The target is a PilZ domain-containing protein from Alphaproteobacteria. Its site spans strands and adjoining loops, where aromatic and aliphatic side chains lie among acidic ones. The binder is a helical minibinder of 80 residues.

Target sequence: MVSEGVRTVLSSMRKHNRRTMVQPAVLGIGSFDFECTAYDVSLGGIRIKADLPVERNASVYVQMRHRLRQNAKVVWAADGFMGLRFIDPPEKVKMGLGSLSNGLN

Starting binder: MITYEEFKKSRALRAMRRRLRKALREDGSAEALRRFLATIGSAFKAEGFELFKRYLRENYEELAELMTFGREEFLEIVAA

Predicted complex (target, then binder):
């Protein structure tokens, strides 16, 4: 069962299915990167675990190992998790996620 | 909502301190510190950022070896 915050983000992007995963990732704020863990992903957004007090609507990026940087906005944060909305179009997100996007639409 | 004592033990502080130390090891100038604080300050909730700045004011000694400038300028930058 996904958390209430993750469900809210994904329901607002209800055109996209999602995949549960656990992947090392980097959360970027400007030129400064922070280690984190990526969880549920869709072509519209991603849930990460990073215990940082980031403001809603902050512009960030997320990058998983050997993948492209995905630009995003913070839409919620709770219990050390953050829900991020990708600001790139789904085809660009799919390209950047590579094999992680298999089966995502 | 989080107290300063809770913040000092938090994973958030550990992450921010580690990243700041890394940044200062690469560039220990006052401008590098200003850039770091401006960047995270624009992205963080105000309360969390103020707690981090308070931590910095109280812990200059832990960063001193990484900086090319002294306590007085450090405190001015953090207080801004």
């Amino acid at each position: 069962m996904v958390s209430e915050g993750v469900r809210t983000v994904l329901s607002s992007m209800r055109k996209h299915n999602r995949r549960t995963m656990v992947q090392p990732a980097v959360l970027g704020i400007g030129s400064f990167d922070f280690e984190c863990t990526a969880y549920d992903v869709s072509l519209g957004g991603i849930r990460i675990k990073a215990d940082l007090p980031v403001e809603r609507n902050a512009s960030v990026y997320v990058q998983m190992r050997h993948r492209l940087r995905q630009n995003a906005k913070v839409v919620w944060a709770a219990d050390g998790f953050m829900g991020l909305r990708f600001i790139d179009p789904p085809e660009k997100v799919k390209m950047g996620l590579g094999s992680l996007s298999n089966g995502l639409n | 909502m989080i107290t300063y004592e809770e913040f000092k033990k938090s994973r958030a502080l550990r992450a921010m301190r580690r990243r700041l130390r890394k940044a200062l090891r690469e560039d220990g100038s006052a401008e590098a510190l200003r850039r770091f604080l401006a960047t995270i300050g624009s992205a963080f909730k105000a309360e969390g950022f103020e707690l981090f700045k308070r931590y910095l004011r109280e812990n200059y000694e832990e960063l001193a070896e990484l900086m090319t400038f002294g306590r007085e300028e450090f405190l001015e930058i953090v207080a801004a």

At the outset, binder helix 2 runs past target Asp33, Phe34 and Asp51, helix 3 lies against target Ile29 and Phe32, and the following loop meets target Leu52 through Glu55. Each candidate is compared with the parent sequence, the best design up to that point. All structures and changes in binding described here are predictions rather than measurements.

## Candidate 1: F44R

F44R scores far below the parent sequence. Binder Phe44, in the loop after helix 3, rests against target Leu52, Pro53 and Val54. With arginine the binder cannot be placed reliably, plausibly because a charged group suits this nonpolar patch poorly.

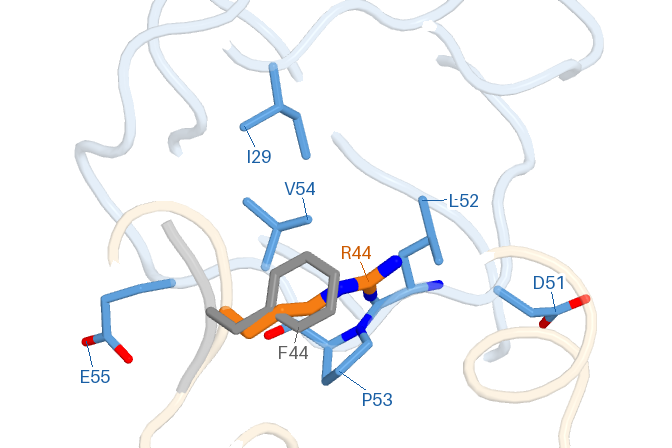
F44R laid onto the parent's pose near target Leu52, Pro53 and Val54, with the old side chain gray, the new one orange and target residues blue. These views use one predicted model apiece and draw its polar contacts as dashes; some don't hold up in repeat predictions, and the text doesn't count them.

## Candidate 2: F44Y

With F44Y, predicted binding is greatly reduced. Tyrosine keeps the ring that meets target Leu52, Pro53 and Val54, yet no dependable pose results. The patch may have neither room nor a hydrogen-bond partner for the added hydroxyl, and Phe44 stays.

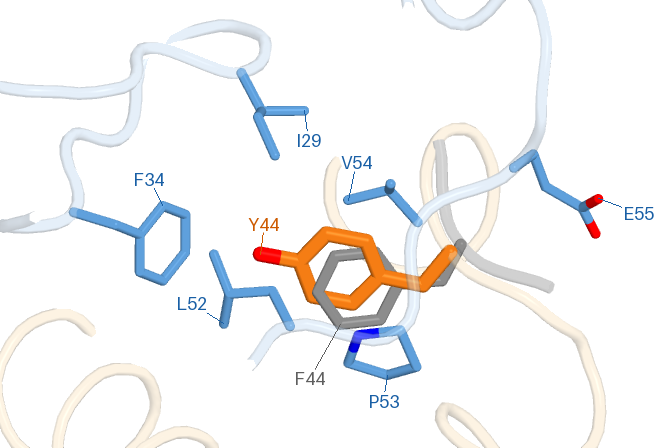
F44Y beside target Phe34, Leu52, Pro53 and Val54.

## Candidate 3: K45W

The K45W candidate is predicted to bind much more weakly and is dropped. Binder Lys45, in the same loop, forms a main-chain hydrogen bond with target Pro53 and lies against Glu55. Tryptophan leaves the binding mode uncertain; its bulky ring may be hard to accommodate.

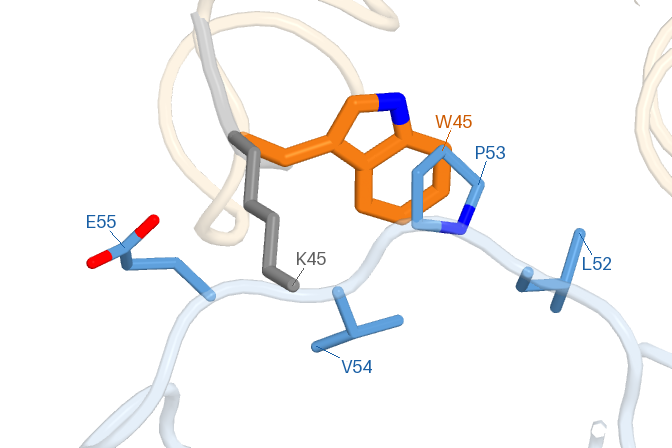
K45W laid onto the parent's pose near target Pro53 and Glu55.

## Candidate 4: A15N

Computed binding goes up with A15N. Alanine at this helix 2 position only grazes target Phe34 and Leu52. Asparagine fits against both and hydrogen-bonds to the backbone of target Glu35 and Ala50. Its amide, both donor and acceptor, appears to bridge these separate stretches of chain. The mutation is carried forward.

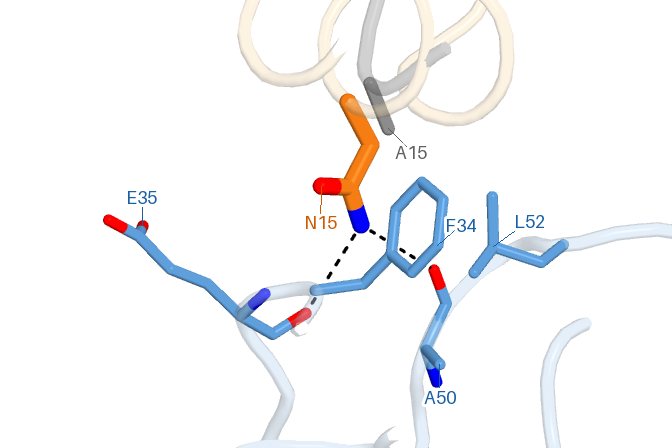
A15N among target Phe34, Glu35, Ala50 and Leu52.

## Candidate 5: A12S

A12S is superior by the score and joins the parent sequence. Binder Ala12, in helix 2, makes a backbone-to-backbone hydrogen bond with target Asp51. Serine bonds to that backbone through its side chain, and the small hydroxyl may offer better geometry without crowding.

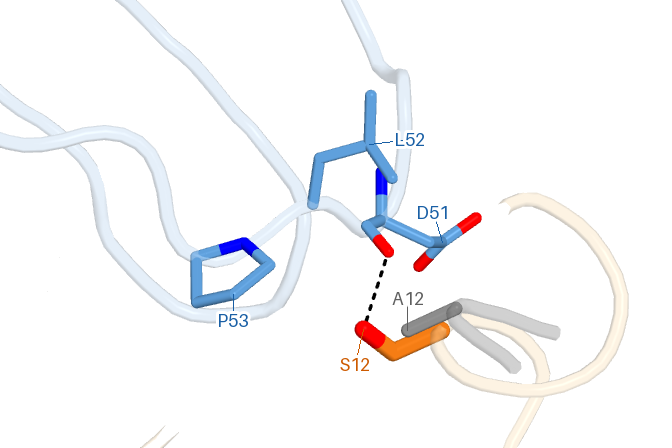
A12S next to target Asp51, Leu52 and Pro53.

## Candidate 6: R11K

R11K leaves predicted binding essentially unchanged. Either residue at this helix 2 position touches target Asp51 and puts a positive charge near target Lys49. The exchange preserves both the contact and the possible repulsion, and Arg11 remains.

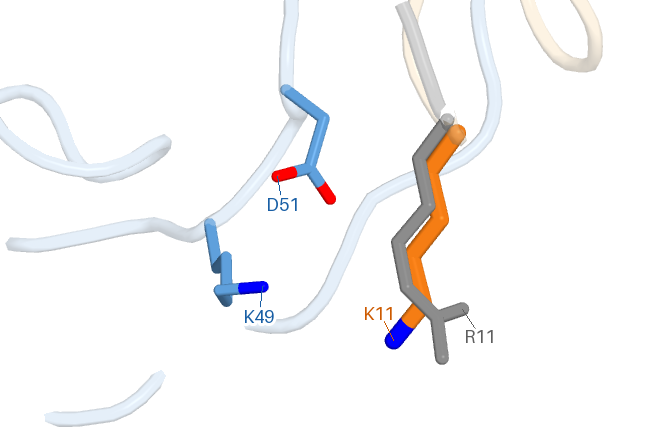
R11K with target Lys49 and Asp51.

## Candidate 7: R19E

Computed binding goes down sharply with R19E. Binder Arg19, in helix 2, lies against target Phe32 and Phe34 and engages Asp33 through a salt bridge and a hydrogen bond to its backbone. Glutamate touches Asp33 and Phe34 but loses both polar links and sits near target Glu35. Repulsion from this acidic strand is a likely cause, and the mutation is discarded.

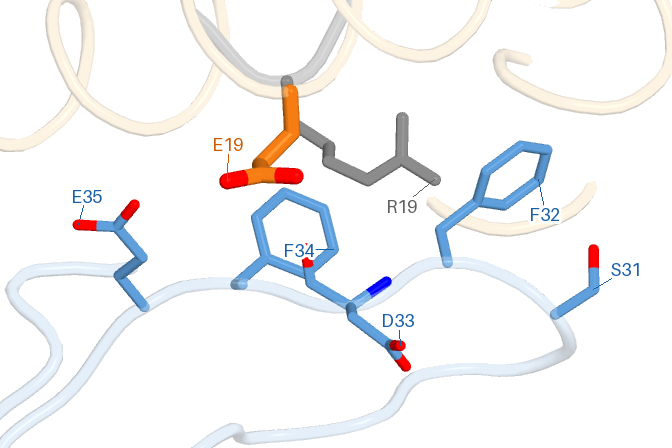
R19E facing target Phe32, Asp33, Phe34 and Glu35.

## Candidate 8: F36L

F36L is far inferior by the score. From helix 3, binder Phe36 contacts target Phe32 and Phe34, whereas the leucine variant has no trustworthy placement. Hydrophobicity alone seems insufficient: this aromatic cluster may need the reach and flat face of a ring. Phe36 is retained.

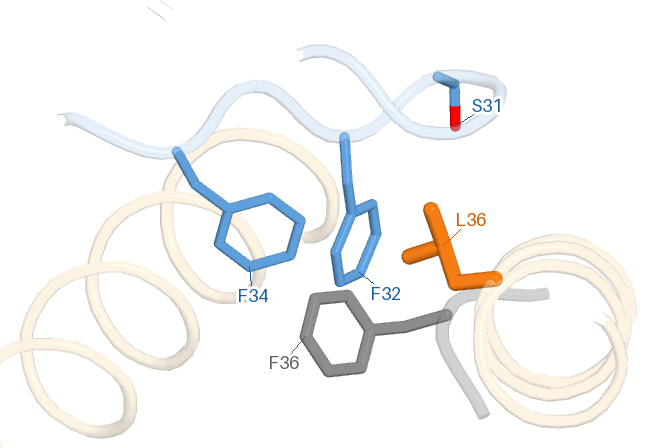
F36L near target Phe32 and Phe34.

## Candidate 9: R19S

The R19S candidate is predicted to bind more tightly and becomes the parent sequence. Serine gives up arginine's salt bridge and its contact with target Phe32, but still bonds to the Asp33 backbone and touches Phe34. Elsewhere, binder Lys22 now pairs with target Asp33, binder Met16 reaches target Leu52, and binder Phe44 meets target Phe34.

A small, neutral residue may let the surfaces settle together while a neighbour takes over the charge pairing. The glutamate result therefore probably reflects more than the loss of arginine.

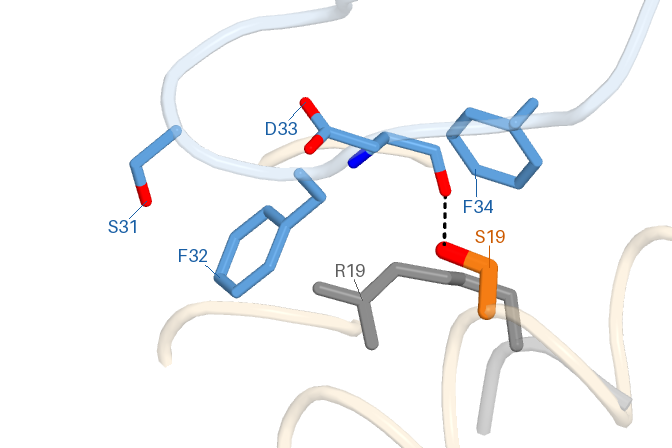
R19S alongside target Phe32, Asp33 and Phe34.

## Candidate 10: F44S

Predicted binding is severely reduced by F44S, which is not kept. Binder Phe44 now covers target Phe34, Pro53 and Val54; serine reaches only Pro53, and binder Phe36 also loses target Phe34. New contacts, from binder Ile40 to target Ile29 and Phe32 and from binder Lys45 to target Val54, apparently cannot replace the ring's nonpolar surface.

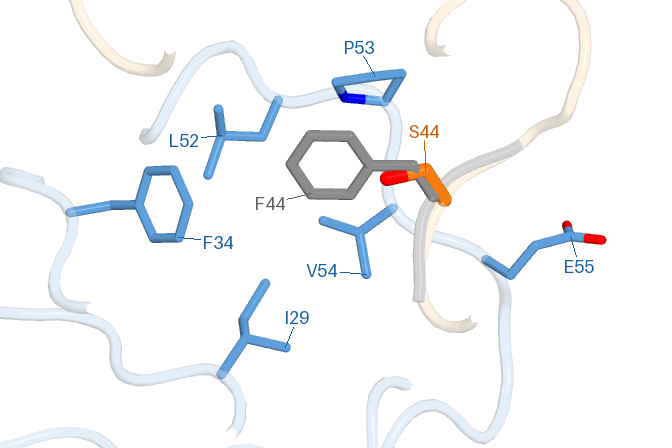
F44S amid target Ile29, Phe34, Pro53 and Val54.

## Candidate 11: N15Q

N15Q scores below the parent sequence. Glutamine touches target Glu35 and keeps the bond to its backbone, but loses the bond to Ala50 and the packing against Phe34 and Leu52. An extra methylene seems to carry the amide out of its bridging position, so binder Asn15 stays.

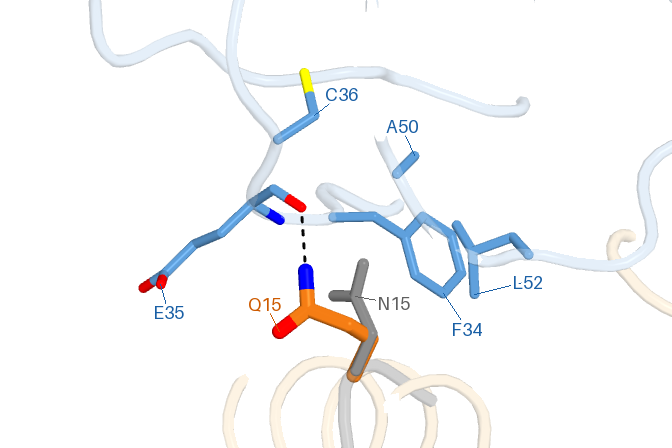
N15Q with target Phe34, Glu35, Ala50 and Leu52.

## Candidate 12: G48A

G48A scores about level with the parent sequence. In helix 4, alanine turns a glancing approach to target Pro53 into a contact, while binder Arg35 gains target Phe32 and binder Phe44 gains target Ile29. The contacts do not explain why no benefit follows, and Gly48 is kept.

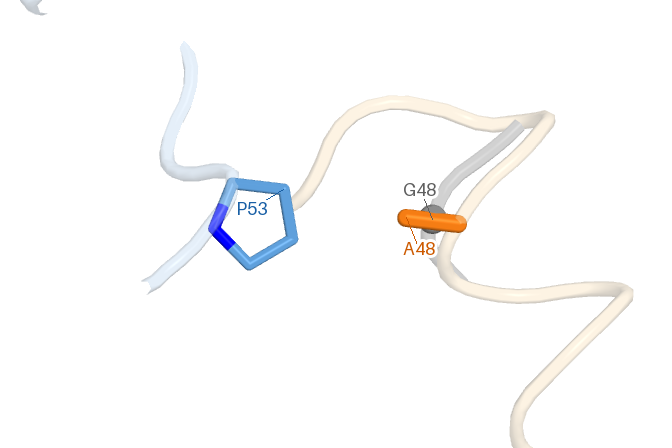
G48A beside target Pro53.

## Candidate 13: K45I

Computed binding holds about steady with K45I, and the parent sequence stands. Like lysine, isoleucine bonds through its main chain to target Pro53 and contacts Pro53 and Glu55. The positive charge thus appears dispensable, despite the nearby acid.

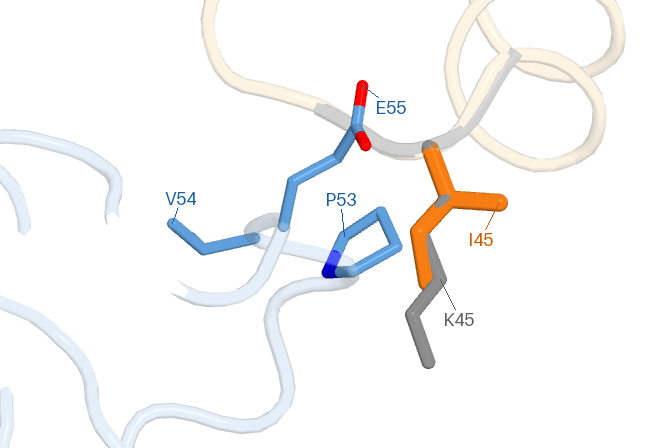
K45I near target Pro53, Val54 and Glu55.

## Candidate 14: K45L

With K45L, predicted binding is practically unchanged. Leucine preserves the same hydrogen bond and the packing against target Pro53 and Glu55, suggesting that the position of the side-chain branch matters little. Lys45 remains.

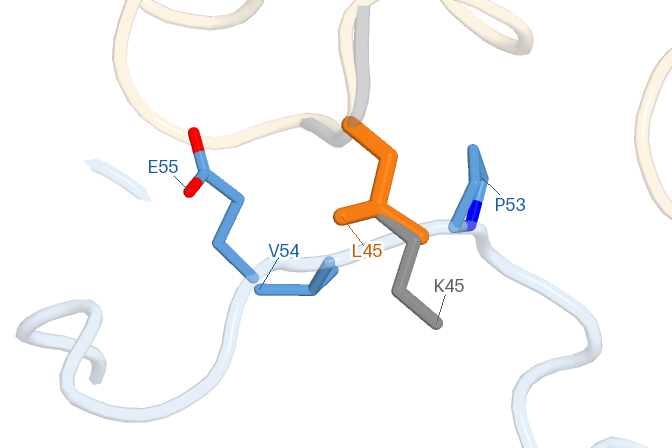
K45L next to target Pro53, Val54 and Glu55.

## Candidate 15: R18M

R18M is roughly equivalent by the score and is not adopted. Binder Arg18, in helix 2, forms a salt bridge with target Glu35. Methionine makes no persistent target contact, though binder Arg35 gains one with target Phe32. The bridge may contribute little, as is common for solvent-exposed ion pairs, or the new contact may offset its loss.

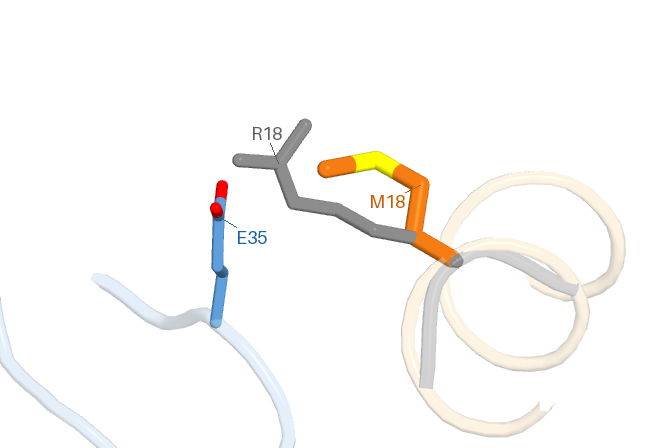
R18M opposite target Glu35.

## Candidate 16: K45T

The K45T candidate scores about the same as the parent sequence, which is retained. Threonine no longer packs against target Pro53 but keeps the main-chain bond to it and the contact with Glu55. This position seems to act chiefly through its backbone, provided the side chain is not as bulky as tryptophan.

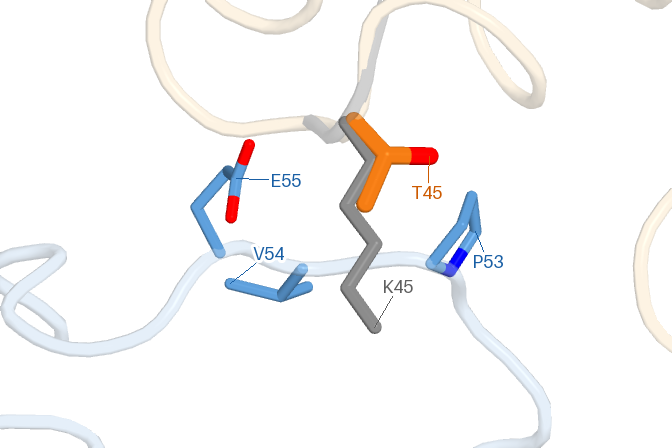
K45T alongside target Pro53, Val54 and Glu55.

## The resulting design and its site

The best design carries A12S/A15N/R19S. It scores far above the starting binder, and its interface is predicted with confidence.

Final binder: MITYEEFKKSRSLRNMRRSLRKALREDGSAEALRRFLATIGSAFKAEGFELFKRYLRENYEELAELMTFGREEFLEIVAA

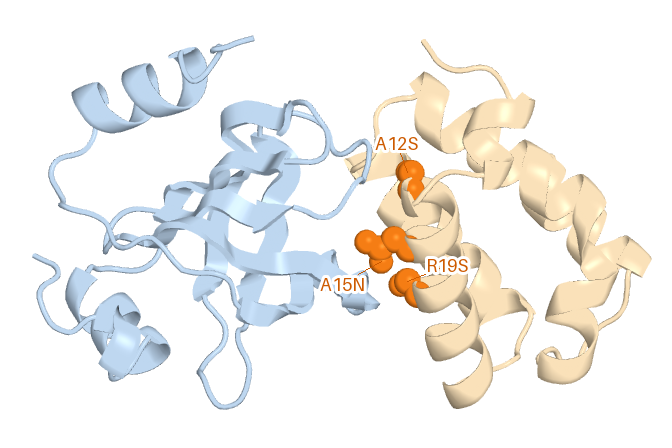
The whole final complex, with the target pale blue, the binder pale orange and the side chains of A12S/A15N/R19S as orange spheres.

The predictions favor a binder that combines aromatic packing with hydrogen bonds to the target's backbone. Phenylalanine is preferred at binder position 36, against target Phe32 and Phe34, and at 44, against target Phe34, Pro53 and Val54. Along helix 2, short, neutral polar side chains are favored: Ser12 for the backbone of target Asp51, Asn15 for that of Glu35 and Ala50, and Ser19 for that of Asp33.

Binder position 45 accepts lysine, isoleucine, leucine or threonine, and positions 11, 18 and 48 each tolerate the mutation tried. The predictions argue against arginine, tyrosine or serine at 44, leucine at 36, tryptophan at 45, a longer amide at 15, and a negative charge at 19 beside the target's acidic strand.